Binder variants against a hemerythrin domain-containing protein

The target was a hemerythrin domain-containing protein from a Chlorobiota bacterium.

Target sequence: MTSLITELIEEHKALKSLLSEVYNYISSTEKKIEFVNKLKDIVVAHIGKEDAELYPFLNKEAEKDANLKIKLDLFAKDWDGISEFANYYIEKYSKGEFDGSFADDTAKLLSTLRQRMMKEEISLYSEYDKRFKQ

Starting binder sequence: MSRAERRRLARRKKRALKRFYKQLKKKLKSPELVNALYNSYKEIVENPDVDDEELDFLIADMDELAEEFQ

Here is the predicted structure of the unmutated complex.
């Protein structure tokens, strides 16, 4: 397993750890904002690394591999919906605009991000490891 | 997929969600959070496009999540 994929999986573990601690943060508005800011920091840094290192390599490889291109297009389309919801969540709750939707929105973000991370680990990250030679 | 296979898959989905709900209730004190998580996974699992293979992954994810709570 390449060093990049190792780093990305460790970042997934950090995100999962934060998400599993959510009930420690629901006691007050201050705690909820802390949770959302920690979540934002992890997600922004993680996506930035994927955009800088993972996708440029895979998109280049996909120019000569139609099956990889199809997979990358599916992952990109899947991400469009996830990122829209993640942006809504972070914008609303980092401002302290908590209302009756917070638990439902948090559960949806949690399940959605966990599904994405699972798909990346099962199907996407191996495409990088197959091709990248250090 | 046959009608019988669709019925079997639907029963499998229902059992998985029932198990997940019980796991969440054991781990979390907040009924609001339990219901929110259950409803979120129910929506995913009950999607007609989810087949046996994807359900295997979803069950593993739900089990992992439930164990990650204290």
């Amino acid at each position: 397993m390449t060093s990049l994929i190792t780093e990305l999986i460790e970042e997934h573990k950090a995100l999962k750890s934060l998400l599993s601690e959510v009930y420690n943060y629901i006691s007050s508005t201050e705690k909820k904002i802390e949770f959302v800011n920690k979540l934002k920091d992890i997600v922004v840094a993680h996506i930035g690394k994927e955009d800088a290192e993972l996708y440029p390599f895979l998109n280049k490889e996909a120019e000569k591999d139609a099956n990889l291109k199809i997979k990358l297009d599916l992952f990109a389309k899947d991400w469009d919906g996830i990122s829209e919801f993640a942006n809504y969540y972070i914008e609303k709750y980092s401002k302290g605009e908590f209302d009756g939707s917070f638990a439902d929105d948090t559960a949806k973000l949690l399940s959605t991000l966990r599904q994405r991370m699972m798909k990346e680990e099962i199907s996407l990250y191996s495409e990088y490891d197959k091709r990248f030679k250090q | 997929m046959s009608r019988a296979e669709r019925r079997r898959l639907a029963r499998r989905k229902k059992r998985a969600l029932k198990r997940f709900y019980k796991q969440l209730k054991k781990k979390l004190k907040s009924p609001e959070l339990v219901n929110a998580l259950y409803n979120s996974y129910k929506e995913i699992v009950e999607n007609p496009d989810v087949d046996d293979e994807e359900l295997d992954f979803l069950i593993a994810d739900m089990d992992e999540l439930a164990e990650e709570f204290q």

All structures and changes in binding described here were predicted by computation, not measured.

(1) The first variant combined Leu28Val, Ser40Asn, Tyr41Thr and Phe69Ser, and scored far below the starting binder, which remained the baseline. In the binder's loops, Leu28 and Phe69 had rested against target Tyr23, with Phe69 also reaching target Ser20. In helix 2, binder Ser40 had hydrogen-bonded to target Ser111 and the Ala107 backbone, while binder Tyr41 lay against the same serine. The variant could not be placed reliably on the target. Reduced nonpolar surface may have contributed, but no replacement could be singled out.

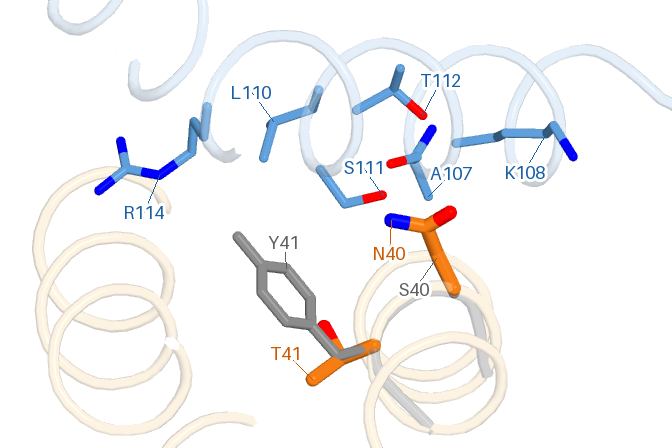
Ser40Asn and Tyr41Thr overlaid on the baseline pose near target Ala107 and Ser111, with old side chains in gray, new ones in orange and target residues in blue. Each close-up shows one of several predicted models, with close polar atoms joined by dashes; the text follows the consensus of the predictions, so the two can differ.

(2) Ser40His alone, in helix 2, was computed to be unfavorable and was not retained. The histidine hydrogen-bonded to target Asp104 and lay against Asp104, Ala107 and Lys108, but gave up the serine's hydrogen bonds to target Ala107 and Ser111. Binder Ala36 also lost contact with target Ala103 and Asp104, suggesting that the larger ring disturbed the fit of the neighboring helical turn.

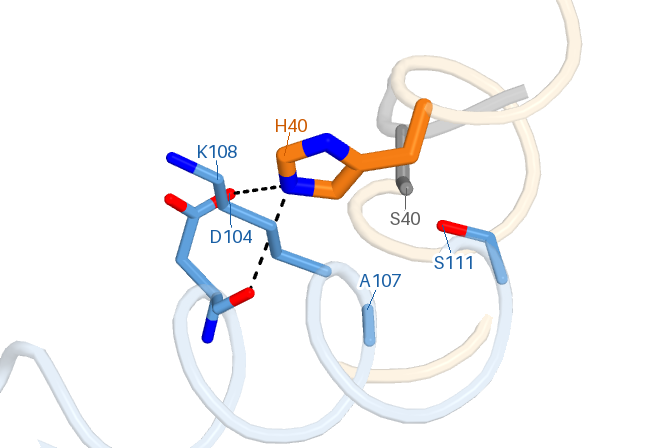
Ser40His with target Asp104, Ala107, Lys108 and Ser111.

(3) With Leu33Phe in helix 2, the binder scored above the baseline, and the replacement was carried forward. Whereas the leucine had contacted target Tyr23, the phenylalanine settled among target Ile26, Phe102, Ala103 and Thr106. Its broad aromatic ring probably filled this largely nonpolar patch more completely than leucine could.

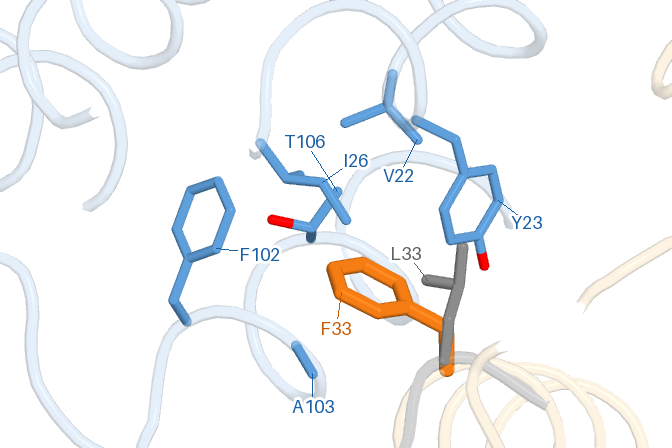
Leu33Phe with target Tyr23, Ile26, Phe102, Ala103 and Thr106.

(4) Ala36Glu in helix 2, together with Asp61Arg, Glu64Gln and Glu68Asp in helix 3, scored far below the baseline and was discarded. Binder Asp61, Glu64 and Glu68 had formed salt bridges with target Arg114, and Glu64 another with target Lys16; binder Ala36 had sat against target Ala103 and Asp104. No dependable binding geometry emerged. Repulsion between like charges was a plausible cause, since the variant would have put arginine beside target Arg114 and glutamate beside target Asp104, although the individual effects were not separated.

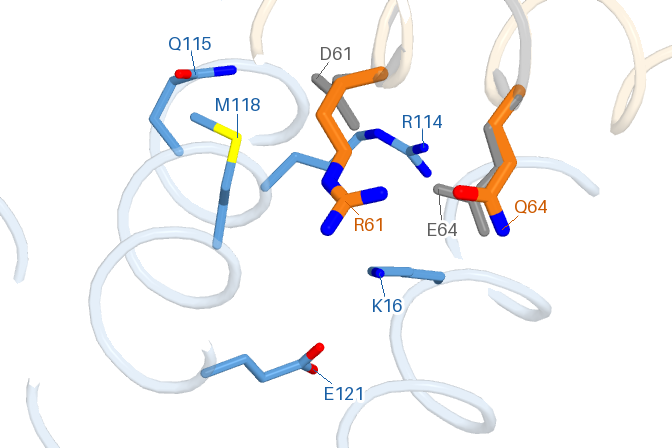
Asp61Arg and Glu64Gln overlaid on the baseline pose near target Lys16, Arg114 and Gln115.

(5) The helix 3 replacement Phe57His scored about level with the baseline, so Phe57 stayed. Both rings lay against target Met118 and Ile122, and in the variant binder Ile44 gained contact with target Ser111. A smaller, more polar ring apparently covered this hydrophobic surface adequately.

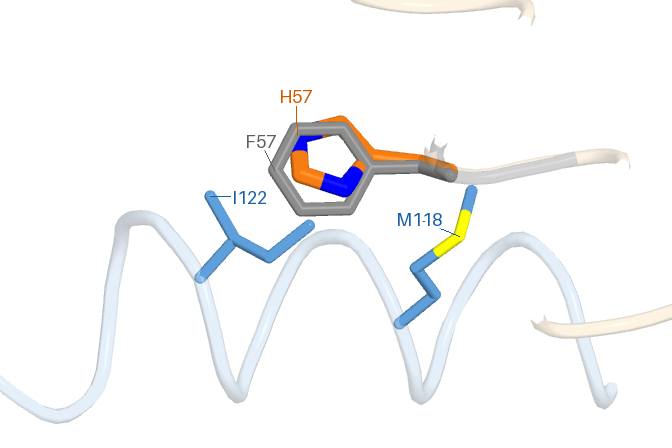
Phe57His with target Met118 and Ile122.

(6) Glu68Gln, near the end of helix 3, was computed to be roughly neutral and was not adopted at this step. The salt bridge to target Arg114 became a hydrogen bond, and the glutamine also met target Ser20. The charge at binder position 68 seemed dispensable, perhaps because binder Asp61 and Glu64 still paired with the arginine.

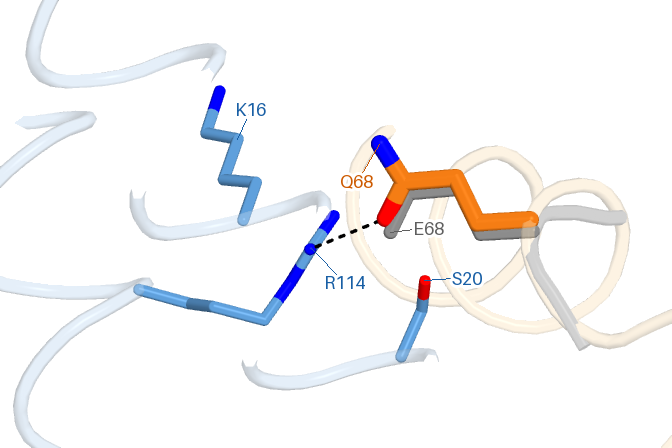
Glu68Gln with target Lys16, Ser20 and Arg114.

(7) A variant carrying Leu28Val, Phe33Tyr, Tyr41Trp and Glu68Gln was computed to be strongly unfavorable, leaving the baseline unchanged. The binder adopted a different pose. In helix 2, Tyr33 met target Ile70 instead of the patch around target Phe102, and Trp41 only grazed target Leu74 and Lys119. Binder Gln68 brushed target Lys77, while Val28 in the loop had no stable partner. A hydroxyl in the nonpolar patch or extra bulk beside target Ser111 might have upset the original fit, but neither was tested alone.

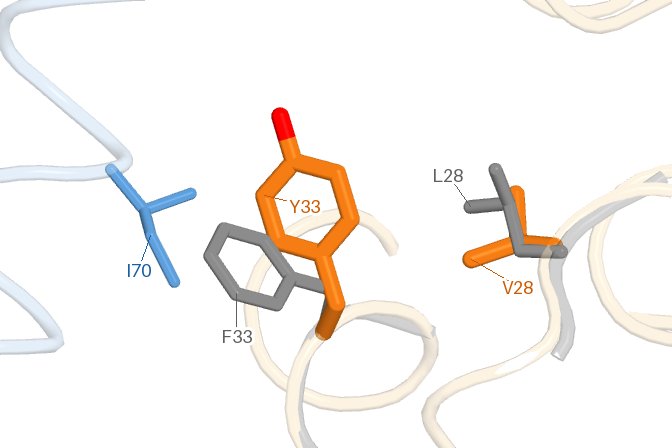
Phe33Tyr and Leu28Val with target Ile70, the baseline binder overlaid on the variant's pose.

(8) Glu32Asp and Ile44Phe in helix 2, combined with Phe57Tyr and Leu65Asn in helix 3, scored below the baseline and were dropped. Binder Phe44 reached target Ser111 as well as Gln115, and binder Tyr57 kept the contacts with target Met118 and Ile122. However, the shorter Asp32 scarcely reached target Ala103, the polar Asn65 lost target Leu110, and binder Ser40 lost its hydrogen bond to the target Ala107 backbone. These losses presumably outweighed the added packing.

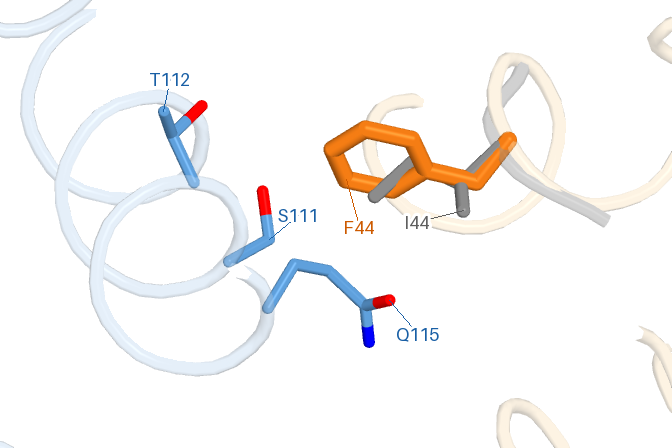
Ile44Phe with target Ser111, Thr112 and Gln115.

(9) The combination of Leu37Ile, Ser40His, Glu68Gln and Phe69Leu was computed to be favorable and became the baseline. In helix 2, binder Ile37 kept target Ala107 but lost Leu110, while binder His40 traded the serine's hydrogen bonds for one to target Asp104 and lay against Asp104, Ala107 and Lys108. Binder Gln68 hydrogen-bonded to target Arg114 and, through its own backbone, to target Ser20, which binder Leu69 contacted as the phenylalanine had.

Ser40His had been unfavorable alone, before Phe33 was present, and Glu68Gln had been neutral. This time binder Ala36 lost only target Ala103, so the new surroundings may have accommodated the histidine better, but the gain could not be assigned to any one replacement.

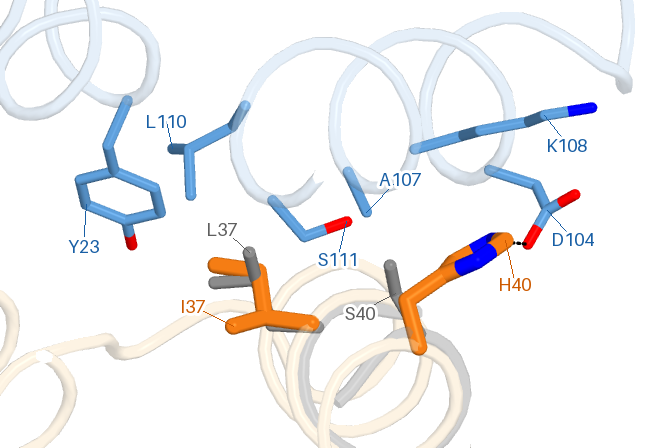
Ser40His and Leu37Ile with target Asp104, Ala107, Lys108, Leu110 and Ser111.

(10) The loop replacements Lys29Tyr and Ser30Lys, made with Phe57Ile and Asp61Gln in helix 3, scored far below the baseline and were not kept. Both loop positions stayed against target Tyr23 and added backbone hydrogen bonds to it. Binder Ile57, however, no longer reached target Ile122, and binder Gln61 made only glancing contacts where the aspartate had formed a salt bridge with target Arg114 and a hydrogen bond with target Gln115. The losses along helix 3 offered the likelier explanation.

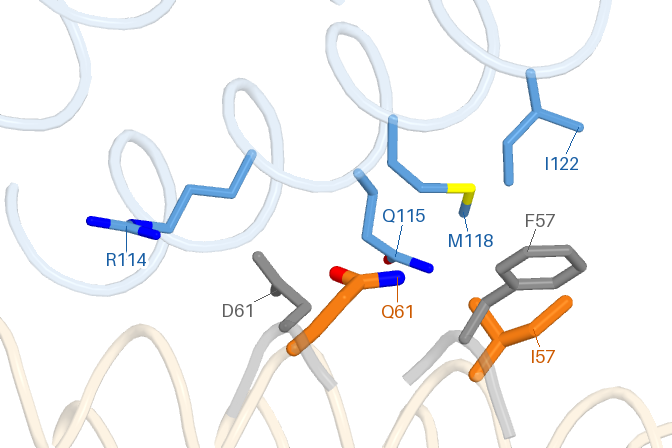
Asp61Gln and Phe57Ile with target Arg114, Gln115, Met118 and Ile122.

(11) Together, Phe33Met, Asp61Glu, Glu64Ala and Gln68Thr were computed to be highly unfavorable, and the baseline stood. The variant's position on the target was too uncertain for new contacts to be assigned. Helix 2 had lost the ring that lay against target Ile26 and Phe102. In helix 3, alanine could not reproduce the salt bridges to target Lys16 and Arg114, and the altered side-chain lengths at positions 61 and 68 may have further disrupted pairing with that arginine.

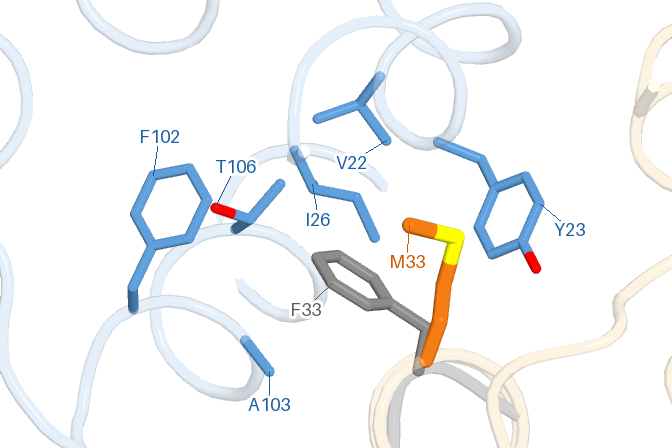
Phe33Met overlaid on the baseline pose near target Ile26, Phe102, Ala103 and Thr106.

(12) Lys29Val, in the loop before helix 2, scored about the same as the baseline, and the lysine was retained. Either side chain rested against target Tyr23, suggesting that this contact required neither the length nor the charge of lysine.

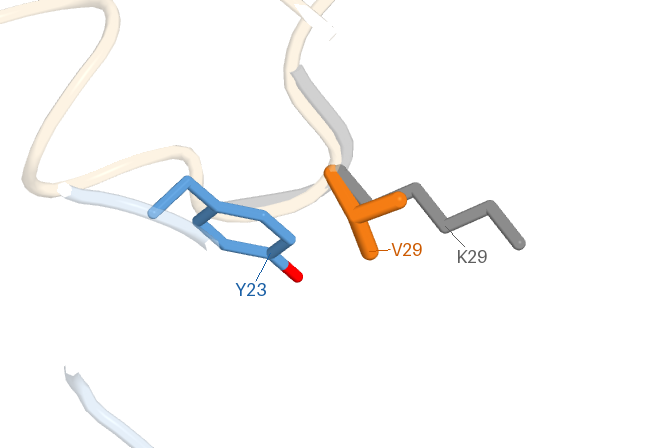
Lys29Val with target Tyr23.

(13) A variant with Phe33Met, His40Phe, Leu65Tyr and Gln70Leu scored far below the baseline and was set aside. The binder moved to another part of the target. In helix 2, Phe40 lay against target Lys71, Leu74 and Phe75, and Met33 only skimmed target Ile70. Tyr65 in helix 3 exchanged target Leu110 and Arg114 for Leu74 and Lys77, and the binder's terminal residue lost its faint contact with target Ser20. Removing the Phe33 ring and the His40 hydrogen bond while adding exposed aromatic surface may have encouraged the move.

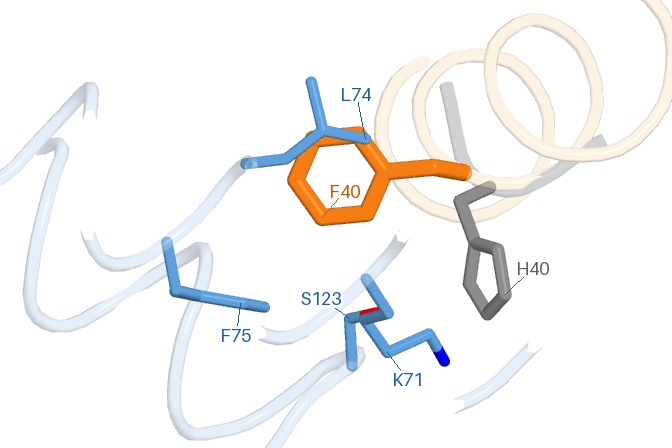
His40Phe with target Lys71, Leu74 and Phe75, the baseline binder overlaid on the variant's pose.

(14) On its own, Leu58Asp in helix 3 was computed to be strongly unfavorable and was rejected. The leucine had made only marginal contact with target Gln115 and Met118, yet the pose changed, leaving the aspartate just within reach of target Lys119. Such light contacts did not explain the size of the effect. The leucine may instead have supported the binder's own helical packing, where a charge would be poorly tolerated.

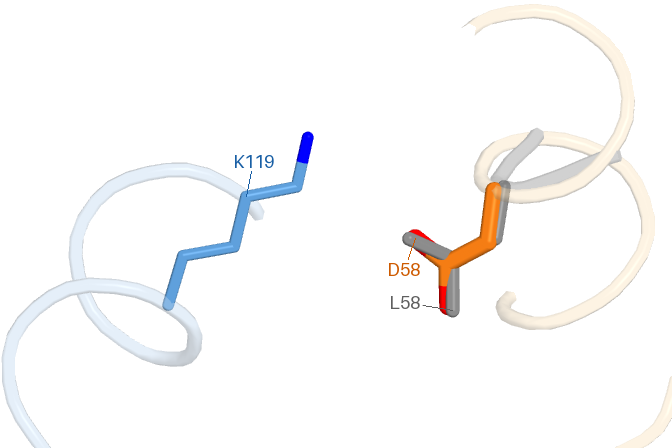
Leu58Asp with target Lys119, the baseline binder overlaid on the variant's pose.

(15) Gln68Asn in helix 3 scored on a par with the baseline, which kept its glutamine. The shorter amide gave up the hydrogen bonds to target Arg114 and Ser20, and binder Asp61 lost its bond to target Gln115. A new hydrogen bond between the backbones of binder Gln70 and target Ser20 may have partly compensated.

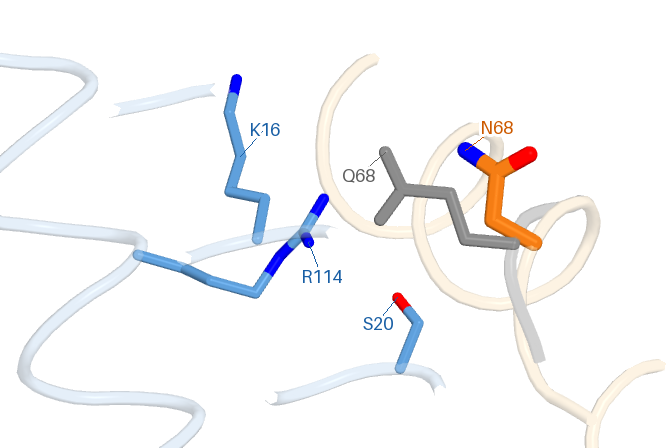
Gln68Asn with target Lys16, Ser20 and Arg114.

(16) With Asp61Ser in helix 3, the binder scored far below the baseline, so the aspartate was kept. Serine contacted target Met118 but lost the salt bridge to target Arg114 and the hydrogen bond to target Gln115. The effect extended to helix 2, where binder His40 left target Asp104 and Ala107 and hydrogen-bonded to target Ser111. New contacts of binder Ala36 with target Ala103 and of binder Phe57 with target Gln115 did not compensate. The aspartate therefore appeared to help align the wider interface.

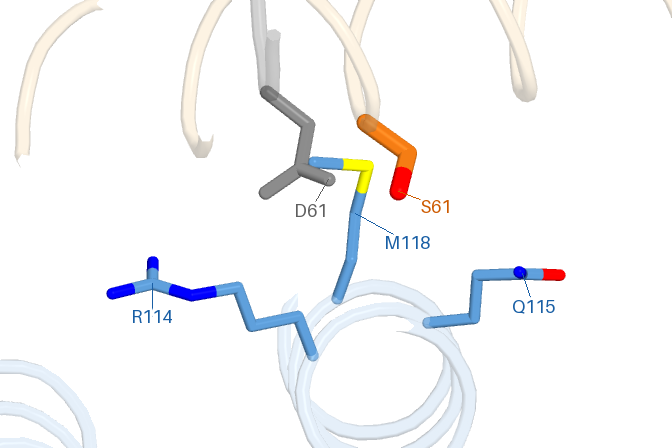
Asp61Ser with target Arg114, Gln115 and Met118.

The best design was variant 9, which carried Leu33Phe, Leu37Ile, Ser40His, Glu68Gln and Phe69Leu. It scored far above the starting binder, and its interface was predicted with confidence.

Final binder sequence: MSRAERRRLARRKKRALKRFYKQLKKKLKSPEFVNAIYNHYKEIVENPDVDDEELDFLIADMDELAEQLQ

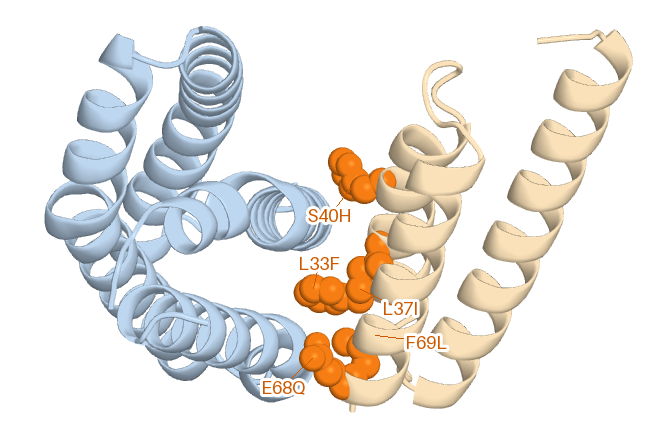
The final complex, with the target in pale blue, the binder in pale orange and side chains that differ from the start as orange spheres.

Overall, the predictions favored nonpolar packing from binder helix 2 combined with acidic side chains on helix 3. The clearest evidence, from single replacements, supported phenylalanine at position 33 against target Ile26, Phe102, Ala103 and Thr106, aspartate at 61 facing target Arg114 and Gln115, and leucine rather than aspartate at 58. Glutamate at 64, paired with target Lys16 and Arg114, and leucine at 65, against target Leu110, were supported only by combined variants. Histidine at 40, bonded to target Asp104, was favored only alongside other replacements.

The predictions tolerated lysine or valine at binder position 29, phenylalanine or histidine at 57, and glutamate, glutamine or asparagine at 68. They disfavored removing or reversing the charge at 61, introducing an acid at 58, and combinations that replaced Phe33 or stripped nonpolar bulk from the positions facing target Tyr23 and Leu110.